The surface covered by this nanobody was mostly a face of beta strands, with loops at its edges, on a surface antigen domain-containing protein from Hyphomicrobiales. It offered small hydrophobic side chains interspersed with histidines, arginines and aspartates. All structures and effects described here were predicted, and none rests on a binding measurement.

Target sequence: MTGRLTGGLVGDRSKSRAASETVSAAAAALYAAWQVDDLGRQLDDGDRRLAAEADFVALETGGAGIARDWHNPATGRHGQVTPGPAYAVNQYTCRDFVDAVVVDSRRETRRSTACRQPDGSWRPIS

Starting nanobody: QVQLQESGGGLVQAGGSLRLSCAASGSIGNILEMGWYRQAPGKQRELVAAIDRSGETFYANSVKGRFTISRDNAANTVYLQMNSLKPEDTAVYYCNVNAIDDDLDAYDYWGQGTQVTVSS

Residues are numbered sequentially along each chain, without an antibody numbering scheme. Each candidate carried one substitution in the binder and was compared with the incumbent, the best design up to that point.

L32->Q was likely a major setback. In CDR1, the binder's L32 had only grazed the target's A67, Q80 and T82, yet with glutamine there the complex could not be modelled with confidence. Such light contacts do not explain the loss, though the leucine may have helped hold its own loop in shape.

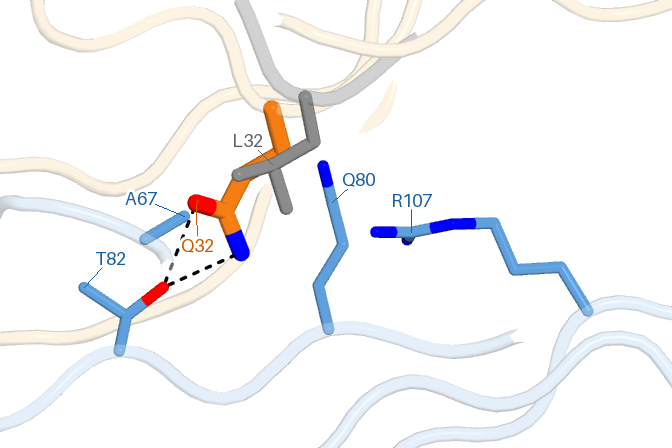
L32->Q near the target's A67, Q80, T82 and R107, with the old side chain gray, the new one orange and target residues blue. These views use one predicted model apiece and draw its polar contacts as dashes; some don't hold up in repeat predictions, and the text doesn't count them.

The E56->K variant showed sharply reduced predicted binding. The CDR2 glutamate had rested against the target's H71 and formed a hydrogen bond with it, whereas the lysine variant found no dependable placement. A positive charge may have been unwelcome in a neighborhood that included the target's R13, K15 and R17.

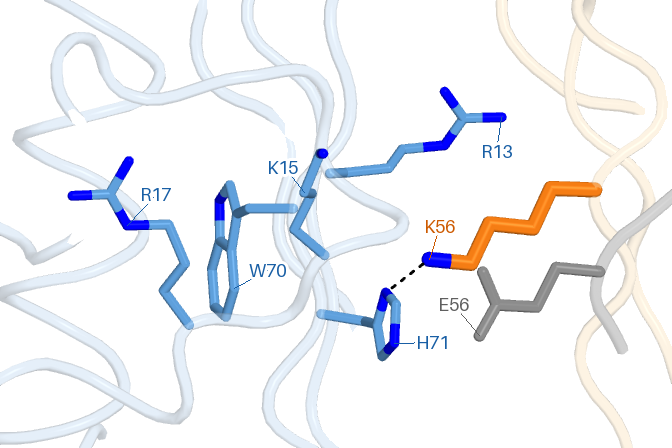
E56->K with the target's R13, K15, R17, W70 and H71.

Carrying A106->T, the binder was predicted to bind better than the incumbent, and it took over that role. This CDR3 position went from brushing the target's T109 to brushing its V98, while the binder's R53 gained contact with the target's A67, including a backbone hydrogen bond. Since the threonine itself touched so little, the benefit may have come from a small adjustment in how the binder sat.

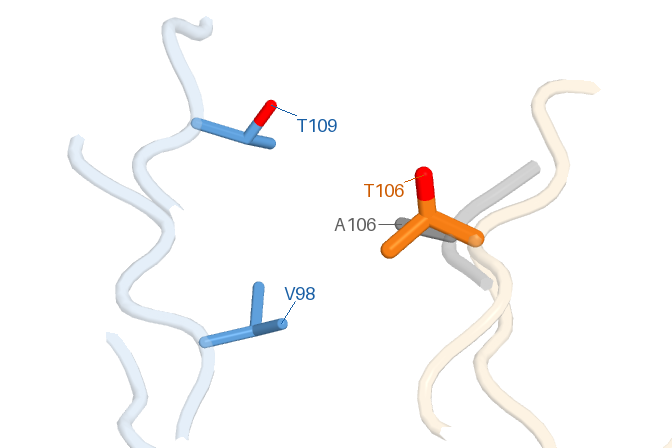
A106->T with the target's V98 and T109.

As a result of L104->P, predicted affinity fell steeply. The CDR3 leucine had nestled among the target's T82, P83, G84, D96, F97, V98 and R111, and without it no reliable pose emerged. Proline has a shorter reach and constrains the backbone, so it probably could not fill the same patch.

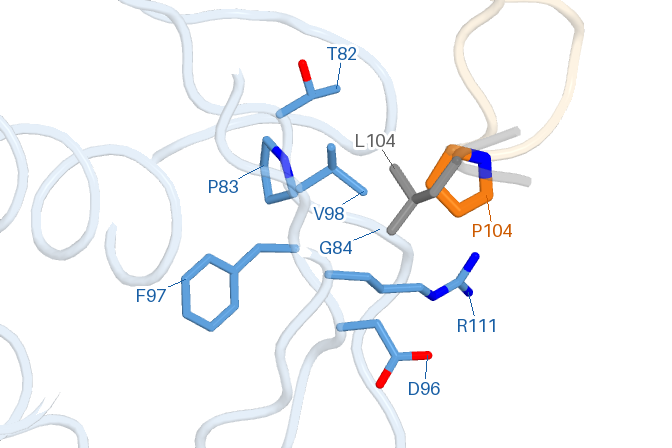
L104->P laid onto the earlier design's pose, with the target's T82, P83, G84, D96, F97, V98 and R111.

The D105->P variant, built from the incumbent, was by far the weaker binder in prediction. The CDR3 aspartate had formed a salt bridge with the target's R111 in the starting design, but was only loosely in touch with it in the incumbent. That the proline variant could not be docked convincingly therefore suggested a distorted loop more than a lost contact.

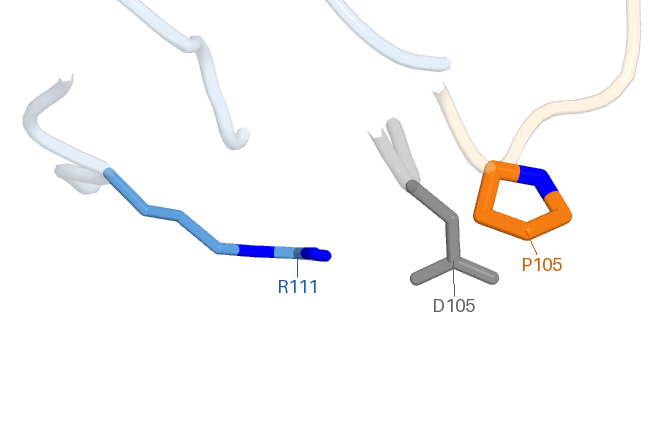
D105->P laid onto the earlier design's pose, with the target's R111.

With I100->F, the binder greatly underperformed the incumbent in modelled binding. The CDR3 isoleucine had lain against the target's T82 and V98, and the phenylalanine variant had no trustworthy position on the target. Both side chains are hydrophobic, so the likelier problem was fitting a broad, rigid ring where a compact branched chain had been.

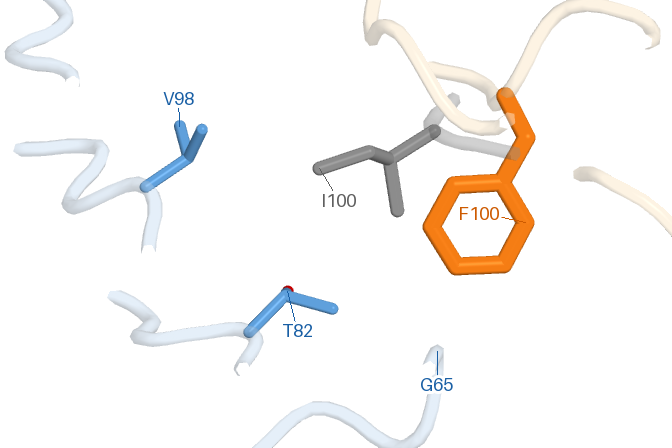
I100->F laid onto the earlier design's pose, with the target's G65, T82 and V98.

E33->Q was likely a severe setback. In CDR1, the glutamate had leaned on and hydrogen-bonded to the target's H78 while forming a salt bridge with its R107. Glutamine keeps nearly the same shape and can still form hydrogen bonds, yet the modelled complex became unreliable, which pointed to the negative charge as the essential feature.

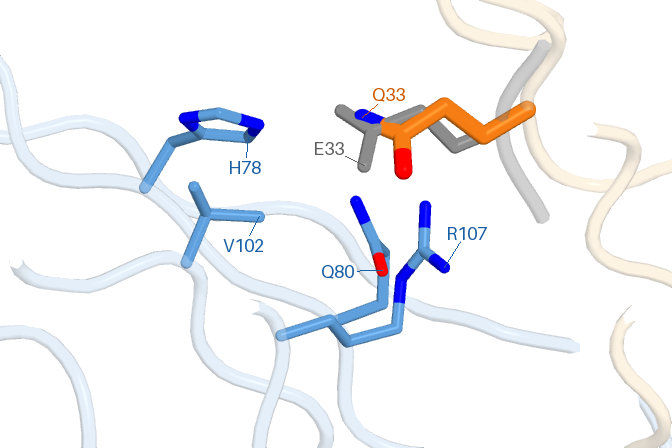
E33->Q laid onto the earlier design's pose, with the target's H78, Q80, V102 and R107.

The R53->S variant showed improved predicted binding and became the incumbent, retaining T106. The CDR2 arginine had contacted the target's A67, bonded to its backbone and formed a salt bridge with its D69; serine kept just a hydrogen bond to D69. Elsewhere, the binder's E33 eased off the target's H78, and its L47 altered its hydrogen bonding to the target's S105. The contacts alone do not account for the gain, but a short side chain may have been cheaper to hold in place than a long, flexible one.

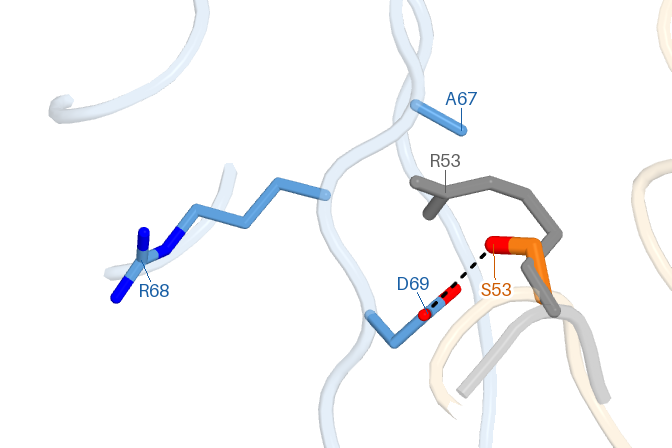
R53->S with the target's A67, R68 and D69.

Carrying D52->E, the binder was expected to bind much like the incumbent, which stayed. Both acids sat in CDR2 against the like-charged D69 of the target, but the longer glutamate also reached and hydrogen-bonded to its Q80. The hydrogen bond to D69 passed from the binder's S53 to its S54, its E56 slid off the target's H71 toward D69, and its N30 lost a bond to the target's G65. Gains and losses apparently cancelled.

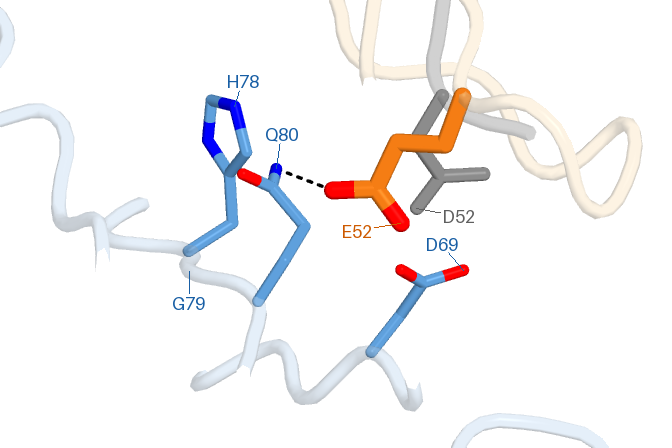
D52->E with the target's D69, H78, G79 and Q80.

As a result of E33->L, computed affinity dropped heavily, and no credible binding arrangement remained. Leucine could supply neither the hydrogen bond to the target's H78 nor the salt bridge to its R107. With both a polar and a greasy neutral replacement faring badly, the case for an acid here grew stronger.

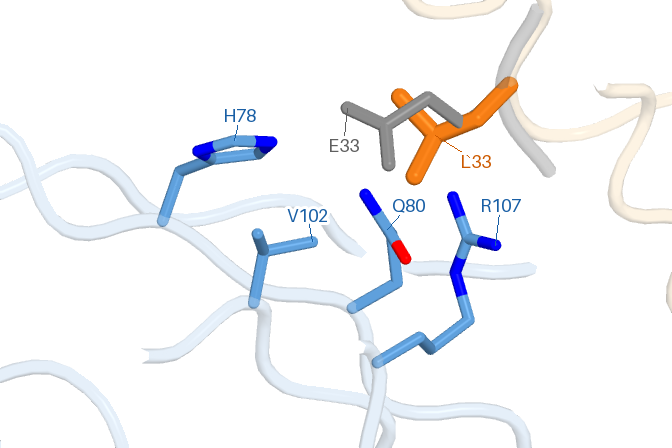
E33->L laid onto the earlier design's pose, with the target's H78, Q80, V102 and R107.

Made from the same incumbent, the D52->Y variant was predicted to be much the weaker binder. Tyrosine removed the like-charge pairing with the target's D69 and lay against its H78 instead. Although the binder's L32 gained a backbone hydrogen bond to the target's Q80, its E33 lost the bond to H78, and its framework residue L47 came away from the target's S105. The ring seemed to displace more valuable contacts, which the slimmer glutamate had spared.

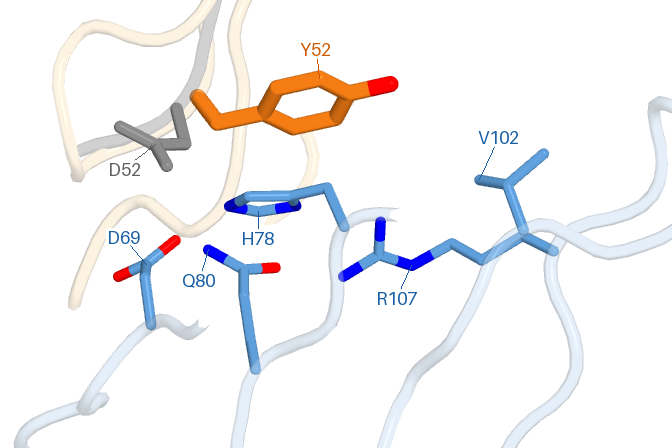
D52->Y with the target's D69, H78, Q80, V102 and R107.

The binder bearing I100->T fell far short of the incumbent in predicted binding, and its placement was uncertain. Threonine is branched like isoleucine, but smaller and more polar, so it presumably covered the target's T82 and V98 poorly. Together with the phenylalanine result, this suggested that the site needed both hydrophobicity and a close fit.

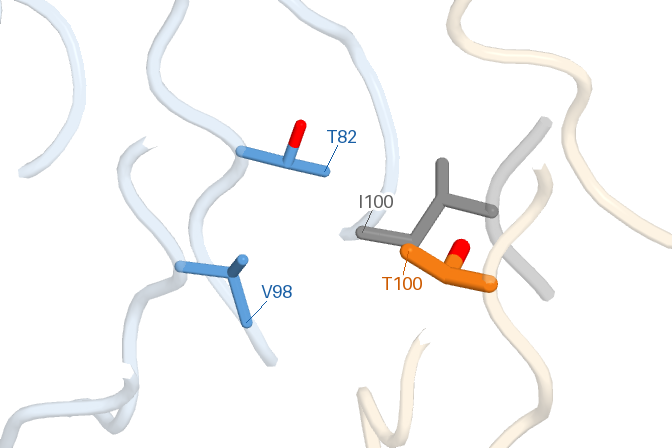
I100->T with the target's T82 and V98.

L104->Y was likely a setback, though milder than proline had been. Tyrosine lay against the target's G65, T82, G84 and P85, with a backbone hydrogen bond to R111, but gave up leucine's packing with P83, D96, F97, V98 and R111. The binder's T106 gained contact with the target's T109, while its N30 lost the bond to G65. The ring was probably too large for the spot that leucine had filled.

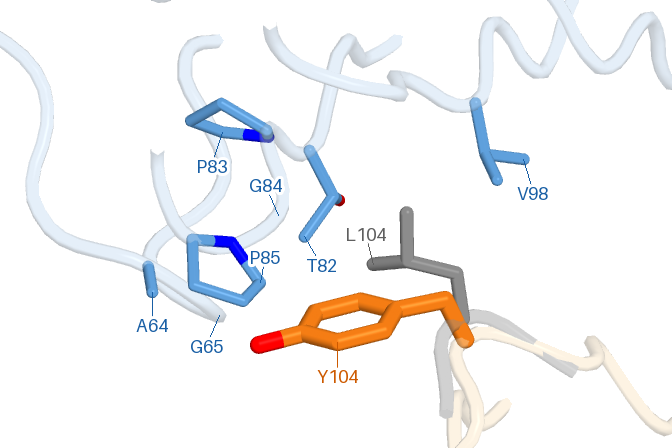
L104->Y with the target's A64, G65, T82, P83, G84, P85 and V98.

The N98->F variant showed improved computed binding and became the incumbent, keeping S53 and T106. In CDR3, asparagine had touched and hydrogen-bonded to the target's R107. Phenylalanine gave up that bond but spread across the target's A100, R107 and T109, and the binder's T106 also settled against T109. An aromatic ring can bury small side chains and lie favorably along an arginine, which plausibly outweighed the lost polar contact.

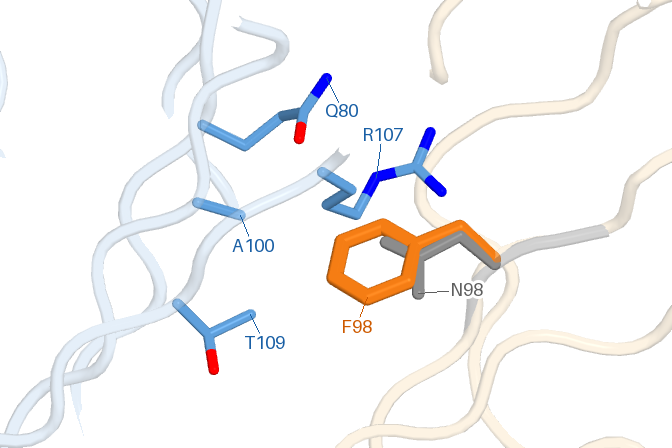
N98->F with the target's Q80, A100, R107 and T109.

Carrying S54->P, the binder was predicted to bind about as well as the incumbent and did not replace it. The CDR2 serine had only skimmed the target's D69. Proline pressed against that residue as the binder's D52 withdrew from it, apparently an even trade. This loop position evidently tolerated a constrained backbone.

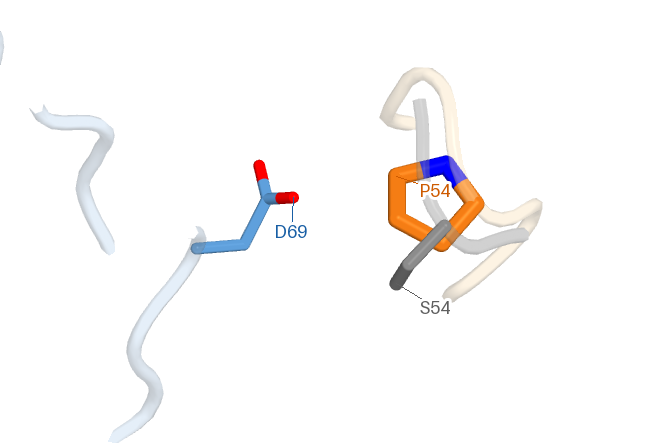
S54->P with the target's D69.

With E56->Y, modelled affinity held, and the incumbent was retained. Tyrosine still lay against the target's H71 but made no hydrogen bond to it. Neither that bond nor the negative charge seemed indispensable in this design, making lysine's positive charge the more plausible cause of the earlier loss.

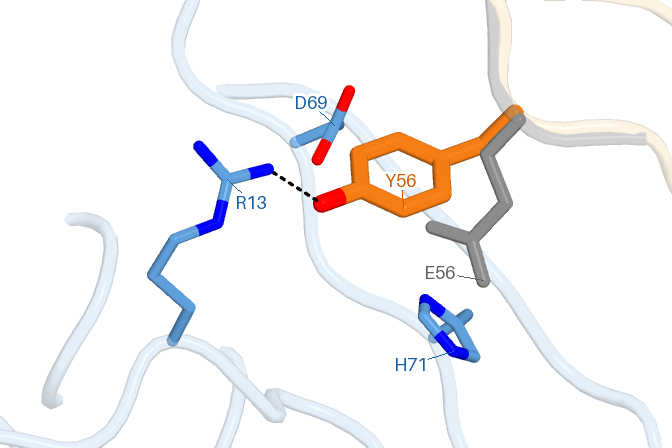
E56->Y with the target's R13, D69 and H71.

The N30->Y variant, built from the incumbent, was neither clearly stronger nor weaker in prediction and was not carried forward. The CDR1 asparagine had hydrogen-bonded to the backbone of the target's G65, while tyrosine made no persistent contact. That bond to a loop at the edge of the site probably contributed little.

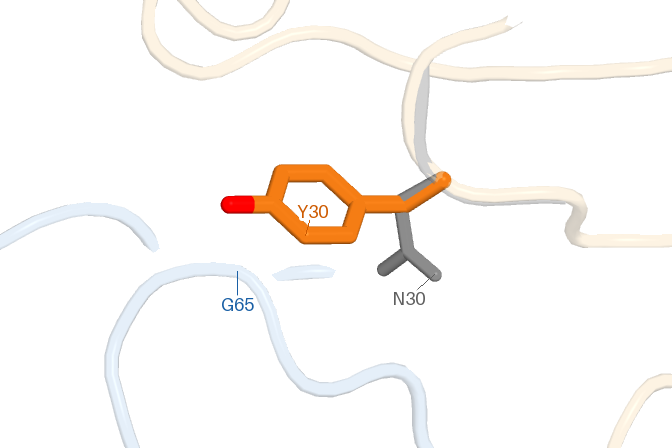
N30->Y with the target's G65.

The best design overall was thus R53->S + N98->F + A106->T. It had a confidently modelled interface and was predicted to bind far better than the starting nanobody.

Final sequence: QVQLQESGGGLVQAGGSLRLSCAASGSIGNILEMGWYRQAPGKQRELVAAIDSSGETFYANSVKGRFTISRDNAANTVYLQMNSLKPEDTAVYYCNVFAIDDDLDTYDYWGQGTQVTVSS

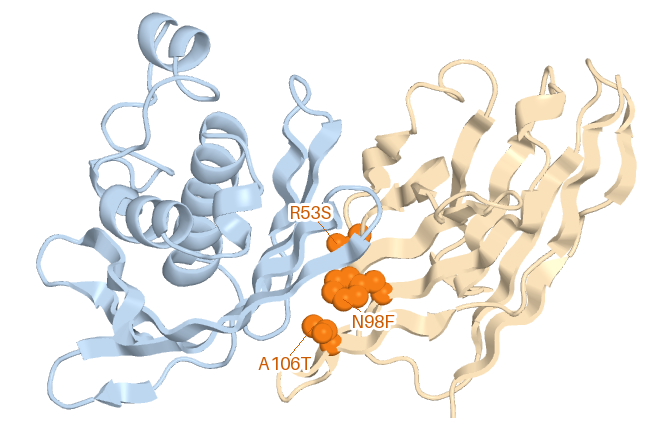
The whole final complex, with the target pale blue, the binder pale orange and the side chains that differ from the start as orange spheres.

Against this target, the predictions favored a binder that surrounded the target's R107 with both charge and packing. Binder position 33 needed its glutamate, which linked R107 to the target's H78 and Q80, and position 98 did better with an aromatic ring over A100, R107 and T109. The binder's N96 and D108 also engaged R107, although neither was varied. Nearby, the models preferred closely fitting aliphatic side chains: isoleucine at 100 against the target's T82 and V98, and leucine at 104 against the patch around P83, F97 and R111, with threonine at 106 beside T109.

Facing the target's D69, the predictions favored serine over arginine at binder position 53 and accepted either acid at 52. Position 56 could meet the target's H71 with glutamate or tyrosine, and positions 30 and 54 also allowed change. The binder's F58, against H71 and H78, and its framework residues Y37 and L47, against S105, completed the interface but went untested. The computed results argued against neutralizing position 33, making 32 or 100 polar, placing lysine at 56, forcing aromatic rings into 52, 100 or 104, and putting proline at 104 or 105.